Interviewer: The target is a glycosyltransferase 2-like domain-containing protein from Hoylesella oralis: MENELGTKVSVIIPVYNSEDTIGQCIESVATQTFGDIEIIVVDDGSNDRSSAVCDKMSEGDKRIIVVHQPNLGRSKARENGVKMARGEWITFVDSDDTLPPIYVRISKLIARIGR

The starting binder is a nanobody, numbered sequentially rather than by an antibody scheme: QVQLVESGGGLVQAGDSLRLSCAASGRTISRYIMGWFRQALGKEREFVAVIIGAEDITYYTDSVKGRFTISRDNAKNTVYLQMNSLKPEDTAVYYCARMESFDTGTLTPRGGNVYWGQGTQVTVSS

A model of the two together, with the target as the first chain:
């Protein structure tokens, strides 16, 4: 049964005024070779096109949810992302980074060991 | 395809309680933003309550805070709205919604897809 118990990794992406990079960032997460993920985008009150890009991406992939919040700072956005996460493992991805295709697969192994 | 079916509406007296249910089929609701909206006769559909994420983070429109409680049972794939101390101004068709995006500052679905149920009528007489 596909439910929260089957989700392995929650990828949390806090976003603030990253219109030029956030699309590539989310795409790199969505195309990871390890696919049992959820993608939680927390838009921290962006005032550029970041919010619209995030919403557009959520239309194309059901693993993506977007929560927009008032601008409360990066720490609060990360905290809210963690509260939403259902995965056994959590990882954070900066909105200006892109991930190599196997990052989540490798990161999951390291996070499990290093707890 | 997800389908949302609301139930539990009816005619009640002011001060009464009702519990609305929204049964989802197809996909589990645990990964999604789930909410309740309502539409009174002659008015626009307005936000009532939302429940987000694993820790069931909730937000409510001001007029229902302290009286209404949104909750969900992931095992039954069902969202609830417990409505206490009902008032005539709560009279409306209540709609369950699954959302891909939500703005917690403005209390609106901001973008992405919104999937609506068919609605259930709640009528509160004085």
């Amino acid at each position: 049964m596909e439910n929260e118990l089957g989700t392995k990794v929650s990828v949390i992406i806090p976003v603030y005024n990253s219109e030029d990079t956030i699309g590539q960032c989310i795409e790199s997460v969505a195309t990871q070779t390890f696919g049992d993920i959820e993608i939680i985008v927390v838009d921290d009150g962006s005032n550029d096109r970041s919010s619209a890009v995030c919403d557009k991406m959520s239309e194309g992939d059901k693993r993506i949810i977007v929560v927009h919040q008032p601008n409360l700072g990066r720490s609060k956005a990360r905290e809210n992302g963690v509260k939403m996460a259902r995965g056994e493992w959590i990882t954070f991805v900066d909105s200006d980074d892109t991930l190599p295709p196997i990052y989540v697969r490798i990161s999951k192994l390291i996070a499990r060991i290093g707890r | 395809q997800v389908q949302l079916v609301e139930s539990g509406g009816g005619l009640v007296q002011a001060g009464d309680s009702l519990r609305l249910s929204c049964a989802a089929s197809g996909r589990t609701i645990s990964r999604y933003i789930m909410g309740w909206f309502r539409q009174a006769l002659g008015k626009e559909r307005e936000f009532v309550a939302v429940i987000i994420g694993a820790e069931d983070i909730t937000y409510y429109t001001d007029s229902v805070k302290g009286r209404f409680t949104i909750s969900r049972d992931n095992a039954k794939n069902t969202v609830y709205l417990q409505m206490n101390s009902l008032k005539p101004e709560d009279t409306a068709v209540y709609y369950c919604a699954r959302m891909e995006s939500f703005d917690t500052g403005t209390l609106t679905p901001r973008g992405g897809n919104v999937y609506w149920g068919q609605g259930t009528q709640v009528t509160v007489s004085s």

Where does it sit?

Designer: The binder's CDR3 runs along the target strand carrying Val66 and His68, beside a helix bearing Asp55, Ser58 and Glu59. CDR2 meets target Lys83 and Met84, and CDR1 approaches Lys62 and Arg86. Every structure and every gain, loss or tie here is a computational estimate, not a measurement.

Interviewer: Would the CDR3 replacement p.Gly105Asn make predicted binding worse or better?

Designer: Much worse. Glycine skims target His68 and Pro70, while asparagine rests against Pro70. That contact doesn't explain the drop, though the loop may need glycine's flexibility.

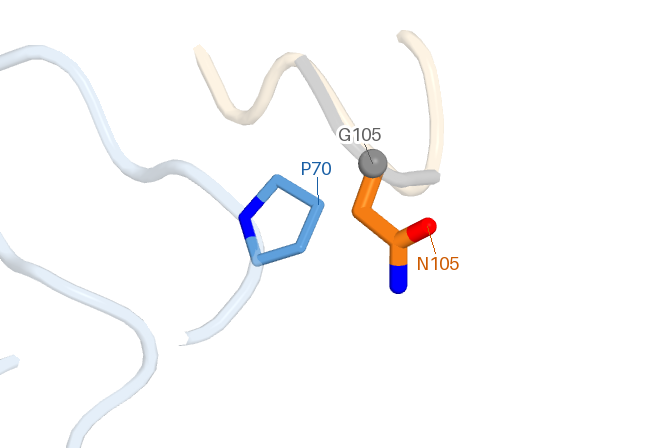
Binder p.Gly105Asn beside target Pro70, with old side chains gray, new ones orange and target residues blue. In every panel, a dashed line is a polar contact in that particular model; a bond that most other predictions lack is treated as absent in the text.

Interviewer: Does p.Ser101Tyr/p.Gly111Arg/p.Gly112Phe, all in CDR3, compromise binding relative to the starting design?

Designer: Yes, severely, by prediction. Binder Ser101 hydrogen-bonds to target Asp55 and His68, and both glycines lie near the helix. The mutant can't be placed reliably, perhaps because three large side chains crowd this space.

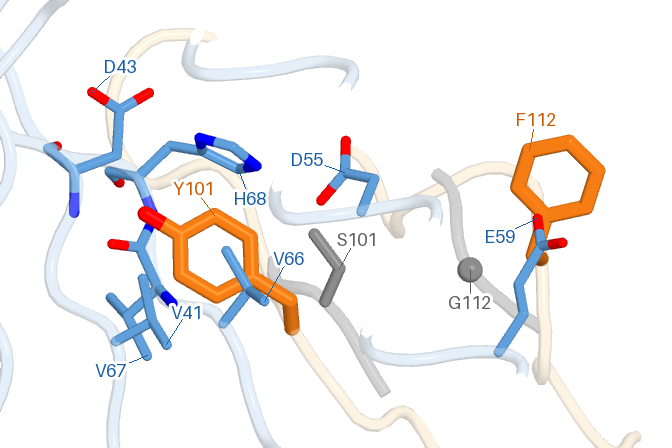
Binder p.Ser101Tyr/p.Gly112Phe, laid onto the earlier pose, with target Asp55, Glu59 and His68.

Interviewer: Suppose we introduce p.Tyr32Trp/p.Gly111Ala, in CDR1 and CDR3. What happens?

Designer: Predicted binding decreases. Tyrosine only grazes target Lys62, whereas tryptophan packs against Ile65, as binder Ile33 now does. Alanine, like glycine, hardly reaches the helix, and binder Arg110 gains a salt bridge to target Asp55. These gains leave the decline unexplained.

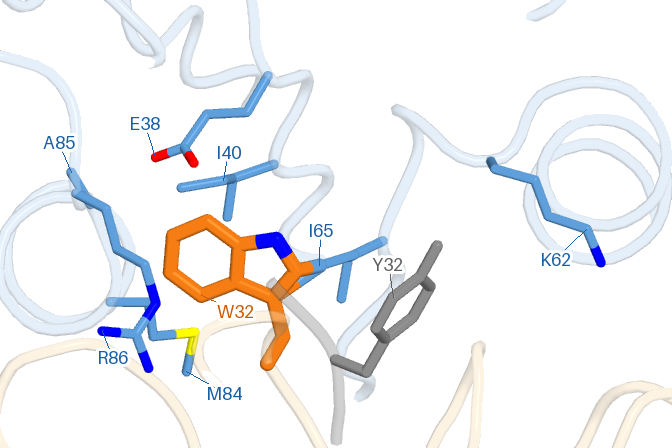
Binder p.Tyr32Trp with target Lys62 and Ile65.

Interviewer: Would p.Ala54Gln, in CDR2, be worse or better?

Designer: Worse, in the model. Glutamine keeps alanine's backbone hydrogen bond to target Met84 and its contact with Arg86, adding a backbone bond to Lys83. No contact is lost, so the cost may lie in accommodating a longer side chain.

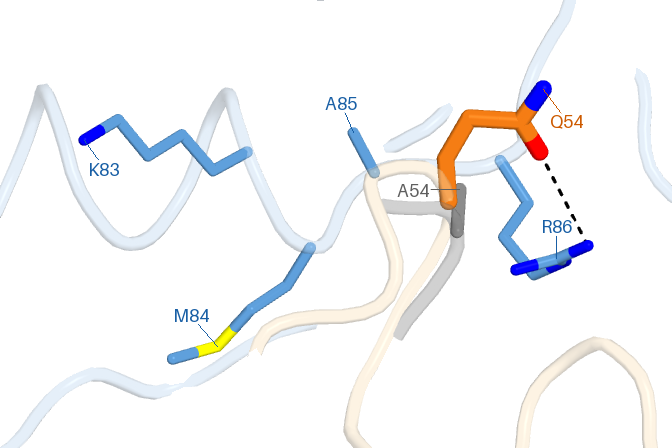
Binder p.Ala54Gln with target Lys83, Met84 and Arg86.

Interviewer: Does p.Gly111Lys/p.Gly112His, in CDR3, compromise binding?

Designer: Yes, it's predicted to. Positive charge might seem suited to the acidic helix the glycines skim, but lysine finds no lasting partner and histidine only brushes target Glu59. Binder Arg110 pairs with target Asp55 and binder Asn113 bonds to target Ser58, apparently without compensating.

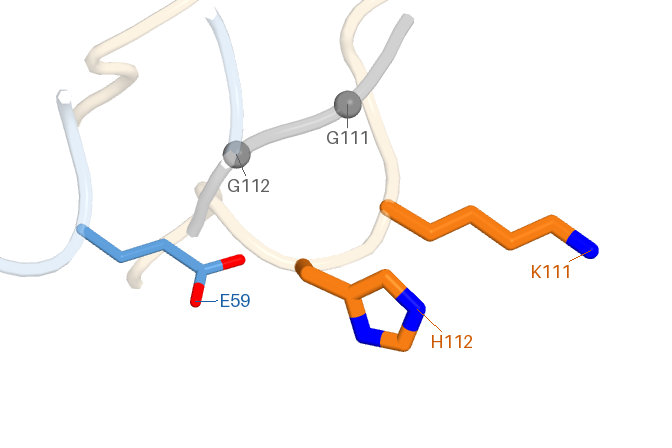
Binder p.Gly111Lys/p.Gly112His near target Glu59, with the old binder laid onto the new pose.

Interviewer: What happens with p.Tyr32Lys/p.Gly53Asp/p.Ile57Leu, across CDR1 and CDR2?

Designer: Computed binding falls sharply. Originally, binder Ile57 lies against target Lys83 and Met84, Gly53 grazes both, and Tyr32 is near target Lys62. The mutant has no dependable pose. Lysine near lysine, or aspartate beside nonpolar methionine, could be unfavorable, but the replacements can't be separated.

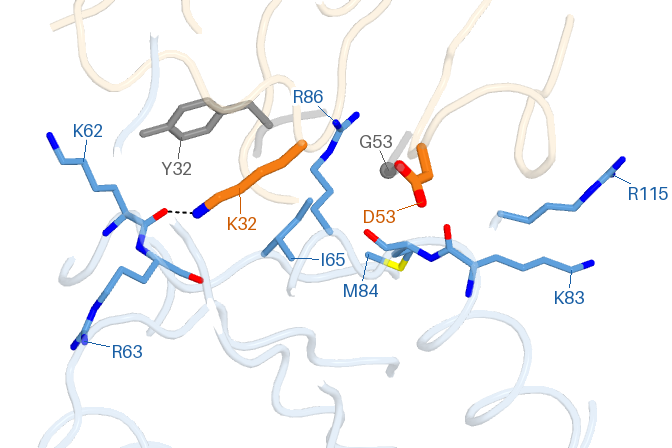
Binder p.Tyr32Lys/p.Gly53Asp with target Lys62, Lys83 and Met84.

Interviewer: Would p.Arg27Gln/p.Gly53Tyr/p.Gly105Ile, one in each CDR, be worse or better?

Designer: Worse, by prediction. Glutamine removes a like-charge pairing with target Lys62, along with the packing there. Tyrosine settles against target Met84, and isoleucine against Gln69 and Pro70. Despite further gains at target Ile65 and Asp55, CDR2 loses its backbone bonds to Lys83 and Met84, which may matter more.

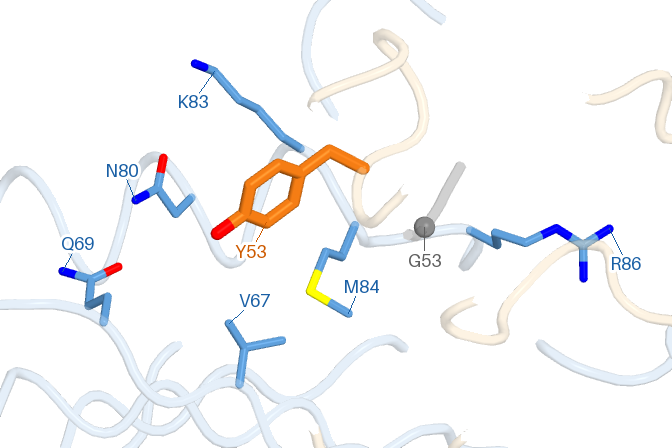
Binder p.Gly53Tyr with target Lys83, Met84 and Arg86.

Interviewer: Does p.Gly112Asn, in CDR3, compromise binding?

Designer: No, it's a predicted improvement and becomes the best design so far. Where glycine skims the helix, asparagine packs against target Glu59 and hydrogen-bonds to it, including through the binder's backbone. Its amide suits an acidic partner. Binder Arg110 also gains a salt bridge to target Asp55 and a hydrogen bond to His68.

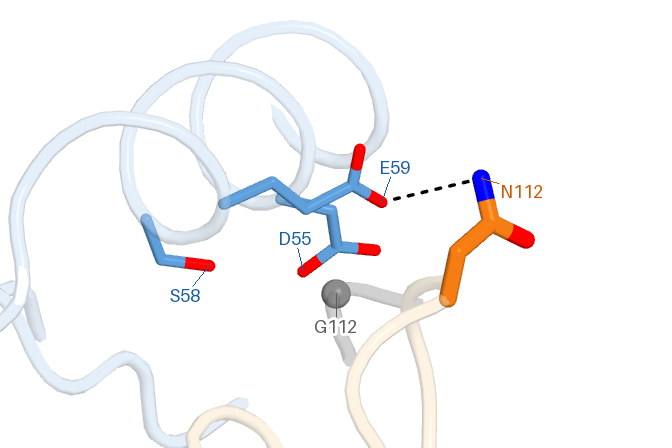
Binder p.Gly112Asn with target Asp55, Ser58 and Glu59.

Interviewer: Keeping that, what happens with p.Asp103Asn in CDR3?

Designer: Modelled binding decreases. Both residues lean on target His68, so contacts don't explain it. Their shapes are nearly identical, suggesting the negative charge is useful.

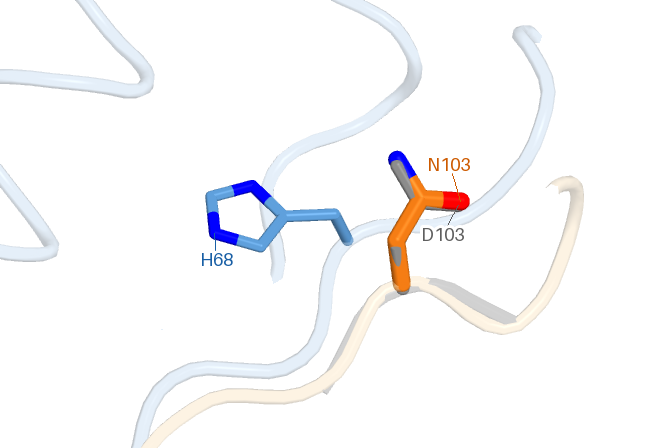
Binder p.Asp103Asn beside target His68.

Interviewer: Would p.Arg110Asp, also in CDR3, be worse or better?

Designer: Far worse, with no credible pose predicted. Arginine lies against target Asp55 and His68, forming a salt bridge with the first and a hydrogen bond with the second. Aspartate is too short to substitute and probably repels Asp55.

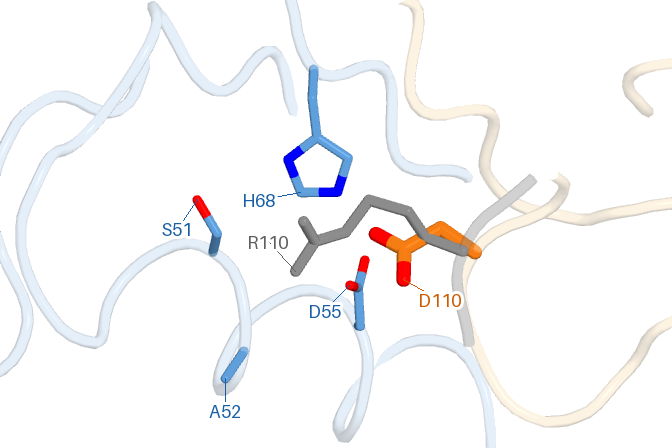
Binder p.Arg110Asp, laid onto the earlier pose, with target Asp55 and His68.

Interviewer: Does p.Ala54Gly/p.Glu100Arg, in CDR2 and CDR3, compromise binding?

Designer: No, computed binding improves, and both join Asn112 in the best design so far. Glycine gives up packing on target Arg86 but keeps the Met84 backbone bond. Glutamate rested against target Ser58; arginine donates a hydrogen bond to that residue's backbone, which glutamate's side chain cannot, and lies along Lys62 and Ile65. The backbone bond to target Val66 remains. Either replacement could be responsible.

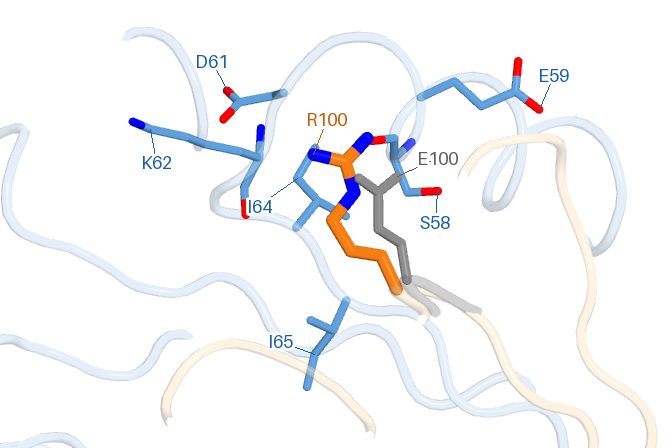
Binder p.Glu100Arg with target Ser58, Lys62 and Ile65.

Interviewer: What happens if we add p.Gly54Ser/p.Asn113Val, in the same two loops?

Designer: Predicted binding drops steeply. Serine bonds to the backbone of target Ala85 and touches Arg86, but the Met84 bond disappears. Valine loses asparagine's contact with target Glu59, a poor partner for a nonpolar group. Both losses may contribute.

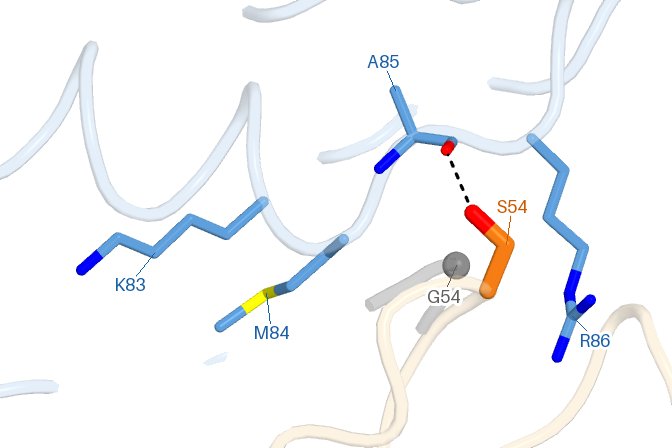
Binder p.Gly54Ser with target Met84, Ala85 and Arg86.

Interviewer: Would p.Gly53Val/p.Gly54Leu/p.Glu55Arg, all in CDR2, be worse or better?

Designer: Much worse, in the model. Valine hardly reaches the target, and leucine packs against its Arg86. Arginine still touches target Lys83 and bonds to Ala85's backbone. Binder Arg100 gains hydrogen bonds, but CDR2's backbone bonds to Lys83 and Met84 vanish, suggesting the enlarged loop no longer seats properly.

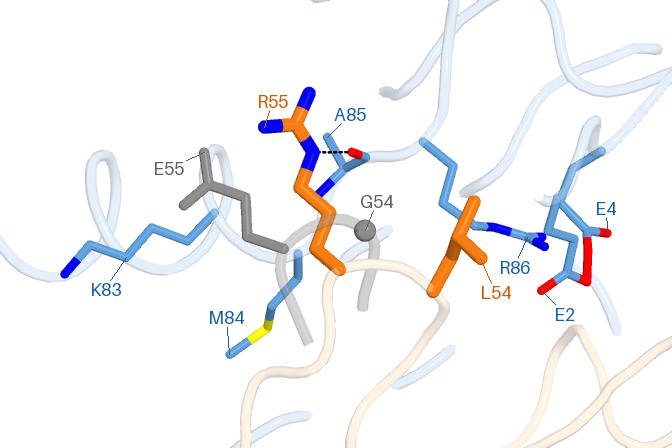
Binder p.Gly54Leu/p.Glu55Arg with target Lys83, Met84, Ala85 and Arg86.

Interviewer: Does p.Arg31Tyr/p.Arg110Tyr/p.Asn112Tyr, across CDR1 and CDR3, compromise binding?

Designer: Yes, the predicted loss is large. Binder position 31 touches the target only lightly either way. Tyr110 bonds to target Glu59 but gives up the Asp55 salt bridge and His68 contacts. Tyr112 stays against Glu59 without the backbone bond. Aromatic bulk seems a poor substitute for that polar network.

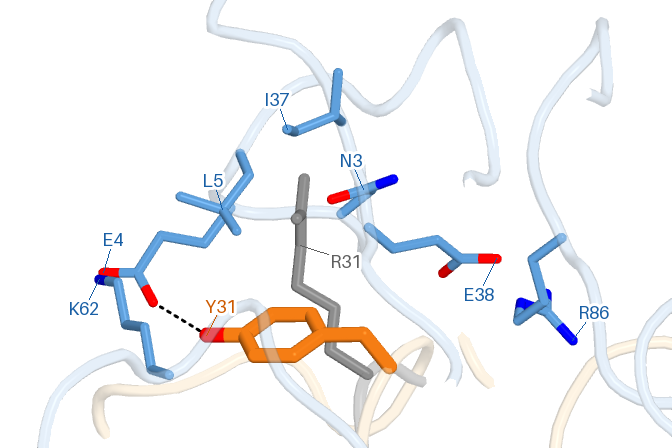
Binder p.Arg31Tyr with target Glu38, Lys62 and Arg86.

Interviewer: What happens with p.Ser101Asn/p.Phe102Gln/p.Asn113Arg, in CDR3?

Designer: Computed binding decreases greatly, and no convincing pose emerges. Before the change, serine bonds to target Asp55 and His68, phenylalanine's backbone pairs with Val66 and His68, and asparagine touches Glu59. Even backbone pairing may rely on side chains shaping the loop, though no single cause stands out.

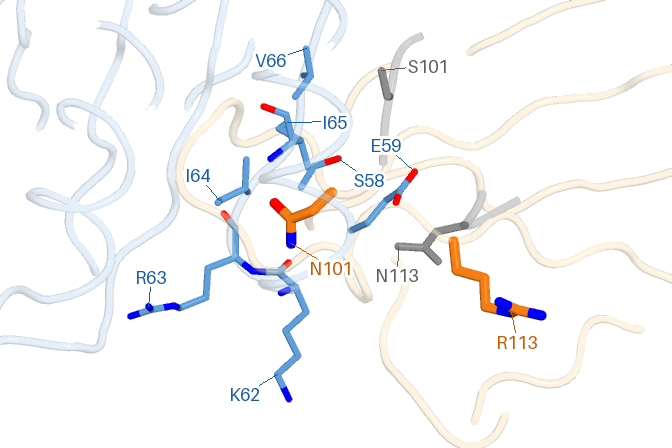
Binder p.Ser101Asn/p.Asn113Arg, laid onto the earlier pose, with target Ser58, Glu59 and Val66.

Interviewer: Would p.Gly54His/p.Thr104Phe, in CDR2 and CDR3, be worse or better?

Designer: Far worse, by prediction. Histidine touches target Arg86, but CDR2 again loses its backbone bonds to Lys83 and Met84. Phenylalanine packs against target Val67 and keeps the backbone pairing with His68, yet lacks the hydroxyl for threonine's additional bond there. Bulk at either position may be costly.

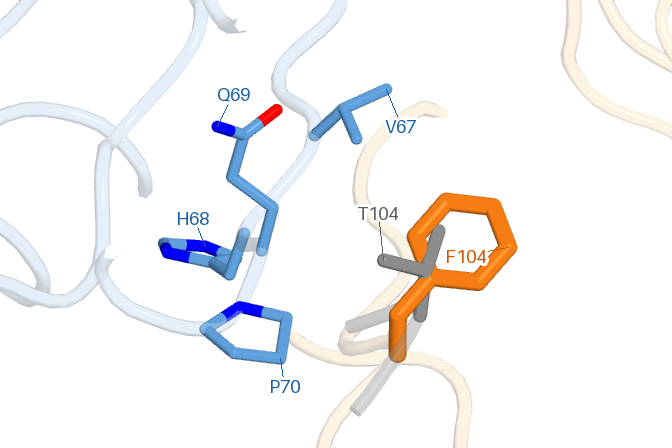
Binder p.Thr104Phe with target Val67, His68 and Pro70.

Interviewer: Does p.Glu55Gly/p.Arg100Gln/p.Asn112Gly, across CDR2 and CDR3, compromise binding?

Designer: No, it's a predicted improvement, and all three are kept. Binder Gly55 and Gly112 shed side-chain packing but retain backbone bonds to target Lys83 and Glu59, respectively. Glutamine leaves target Lys62, keeps the Val66 pairing and Ile65 packing, and bonds to the backbones of Asp61 and Ile64 as well as Ser58. A neutral amide can both donate and accept hydrogen bonds, which may suit this spot. Binder Asn113 also gains a bond to Glu59's backbone. The credit is shared.

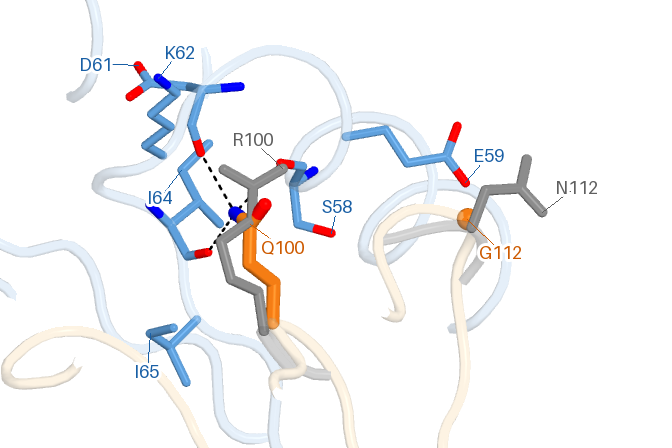
Binder p.Arg100Gln/p.Asn112Gly with target Ser58, Glu59, Asp61 and Ile64.

Interviewer: Which design is best overall?

Designer: That last mutant, predicted to bind far better than the start, with a confidently modelled interface. Position 112 is glycine again, so the net change is p.Ala54Gly/p.Glu55Gly/p.Glu100Gln.

Its sequence is: QVQLVESGGGLVQAGDSLRLSCAASGRTISRYIMGWFRQALGKEREFVAVIIGGGDITYYTDSVKGRFTISRDNAKNTVYLQMNSLKPEDTAVYYCARMQSFDTGTLTPRGGNVYWGQGTQVTVSS

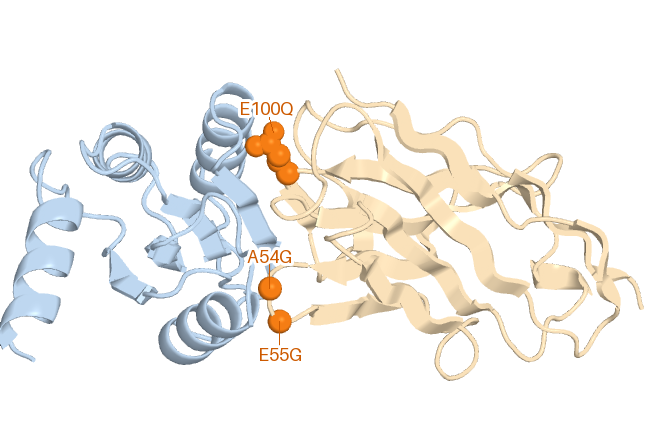
The final complex, with the target pale blue, the binder pale orange and side chains that differ from the start as orange spheres.

Interviewer: What does this target want from a binder?

Designer: The predictions favor backbone pairing at two places. In CDR3, binder positions 100, 102 and 104 pair with target Val66 and His68. The favored side chains are glutamine at 100, reaching target backbone groups, small hydroxyl-bearing Ser101 and Thr104, and acidic Asp103. Along the target helix, they favor Arg110 opposite Asp55, with glycine or asparagine at 112 and asparagine at 113 facing Glu59.

In CDR2, they favor glycines at 54 and 55, bonding to the backbones of target Met84 and Lys83. Binder isoleucines 33, 52 and 57 supply nonpolar packing around target Ile65, Val67, Met84 and Lys83.

The predictions argue against reversing the charge at binder position 110, enlarging Gly105, or adding bulk at 53, 54, 111 and 112, although much of that evidence comes from combined replacements. Extra packing is repeatedly a poor trade when backbone hydrogen bonds are lost.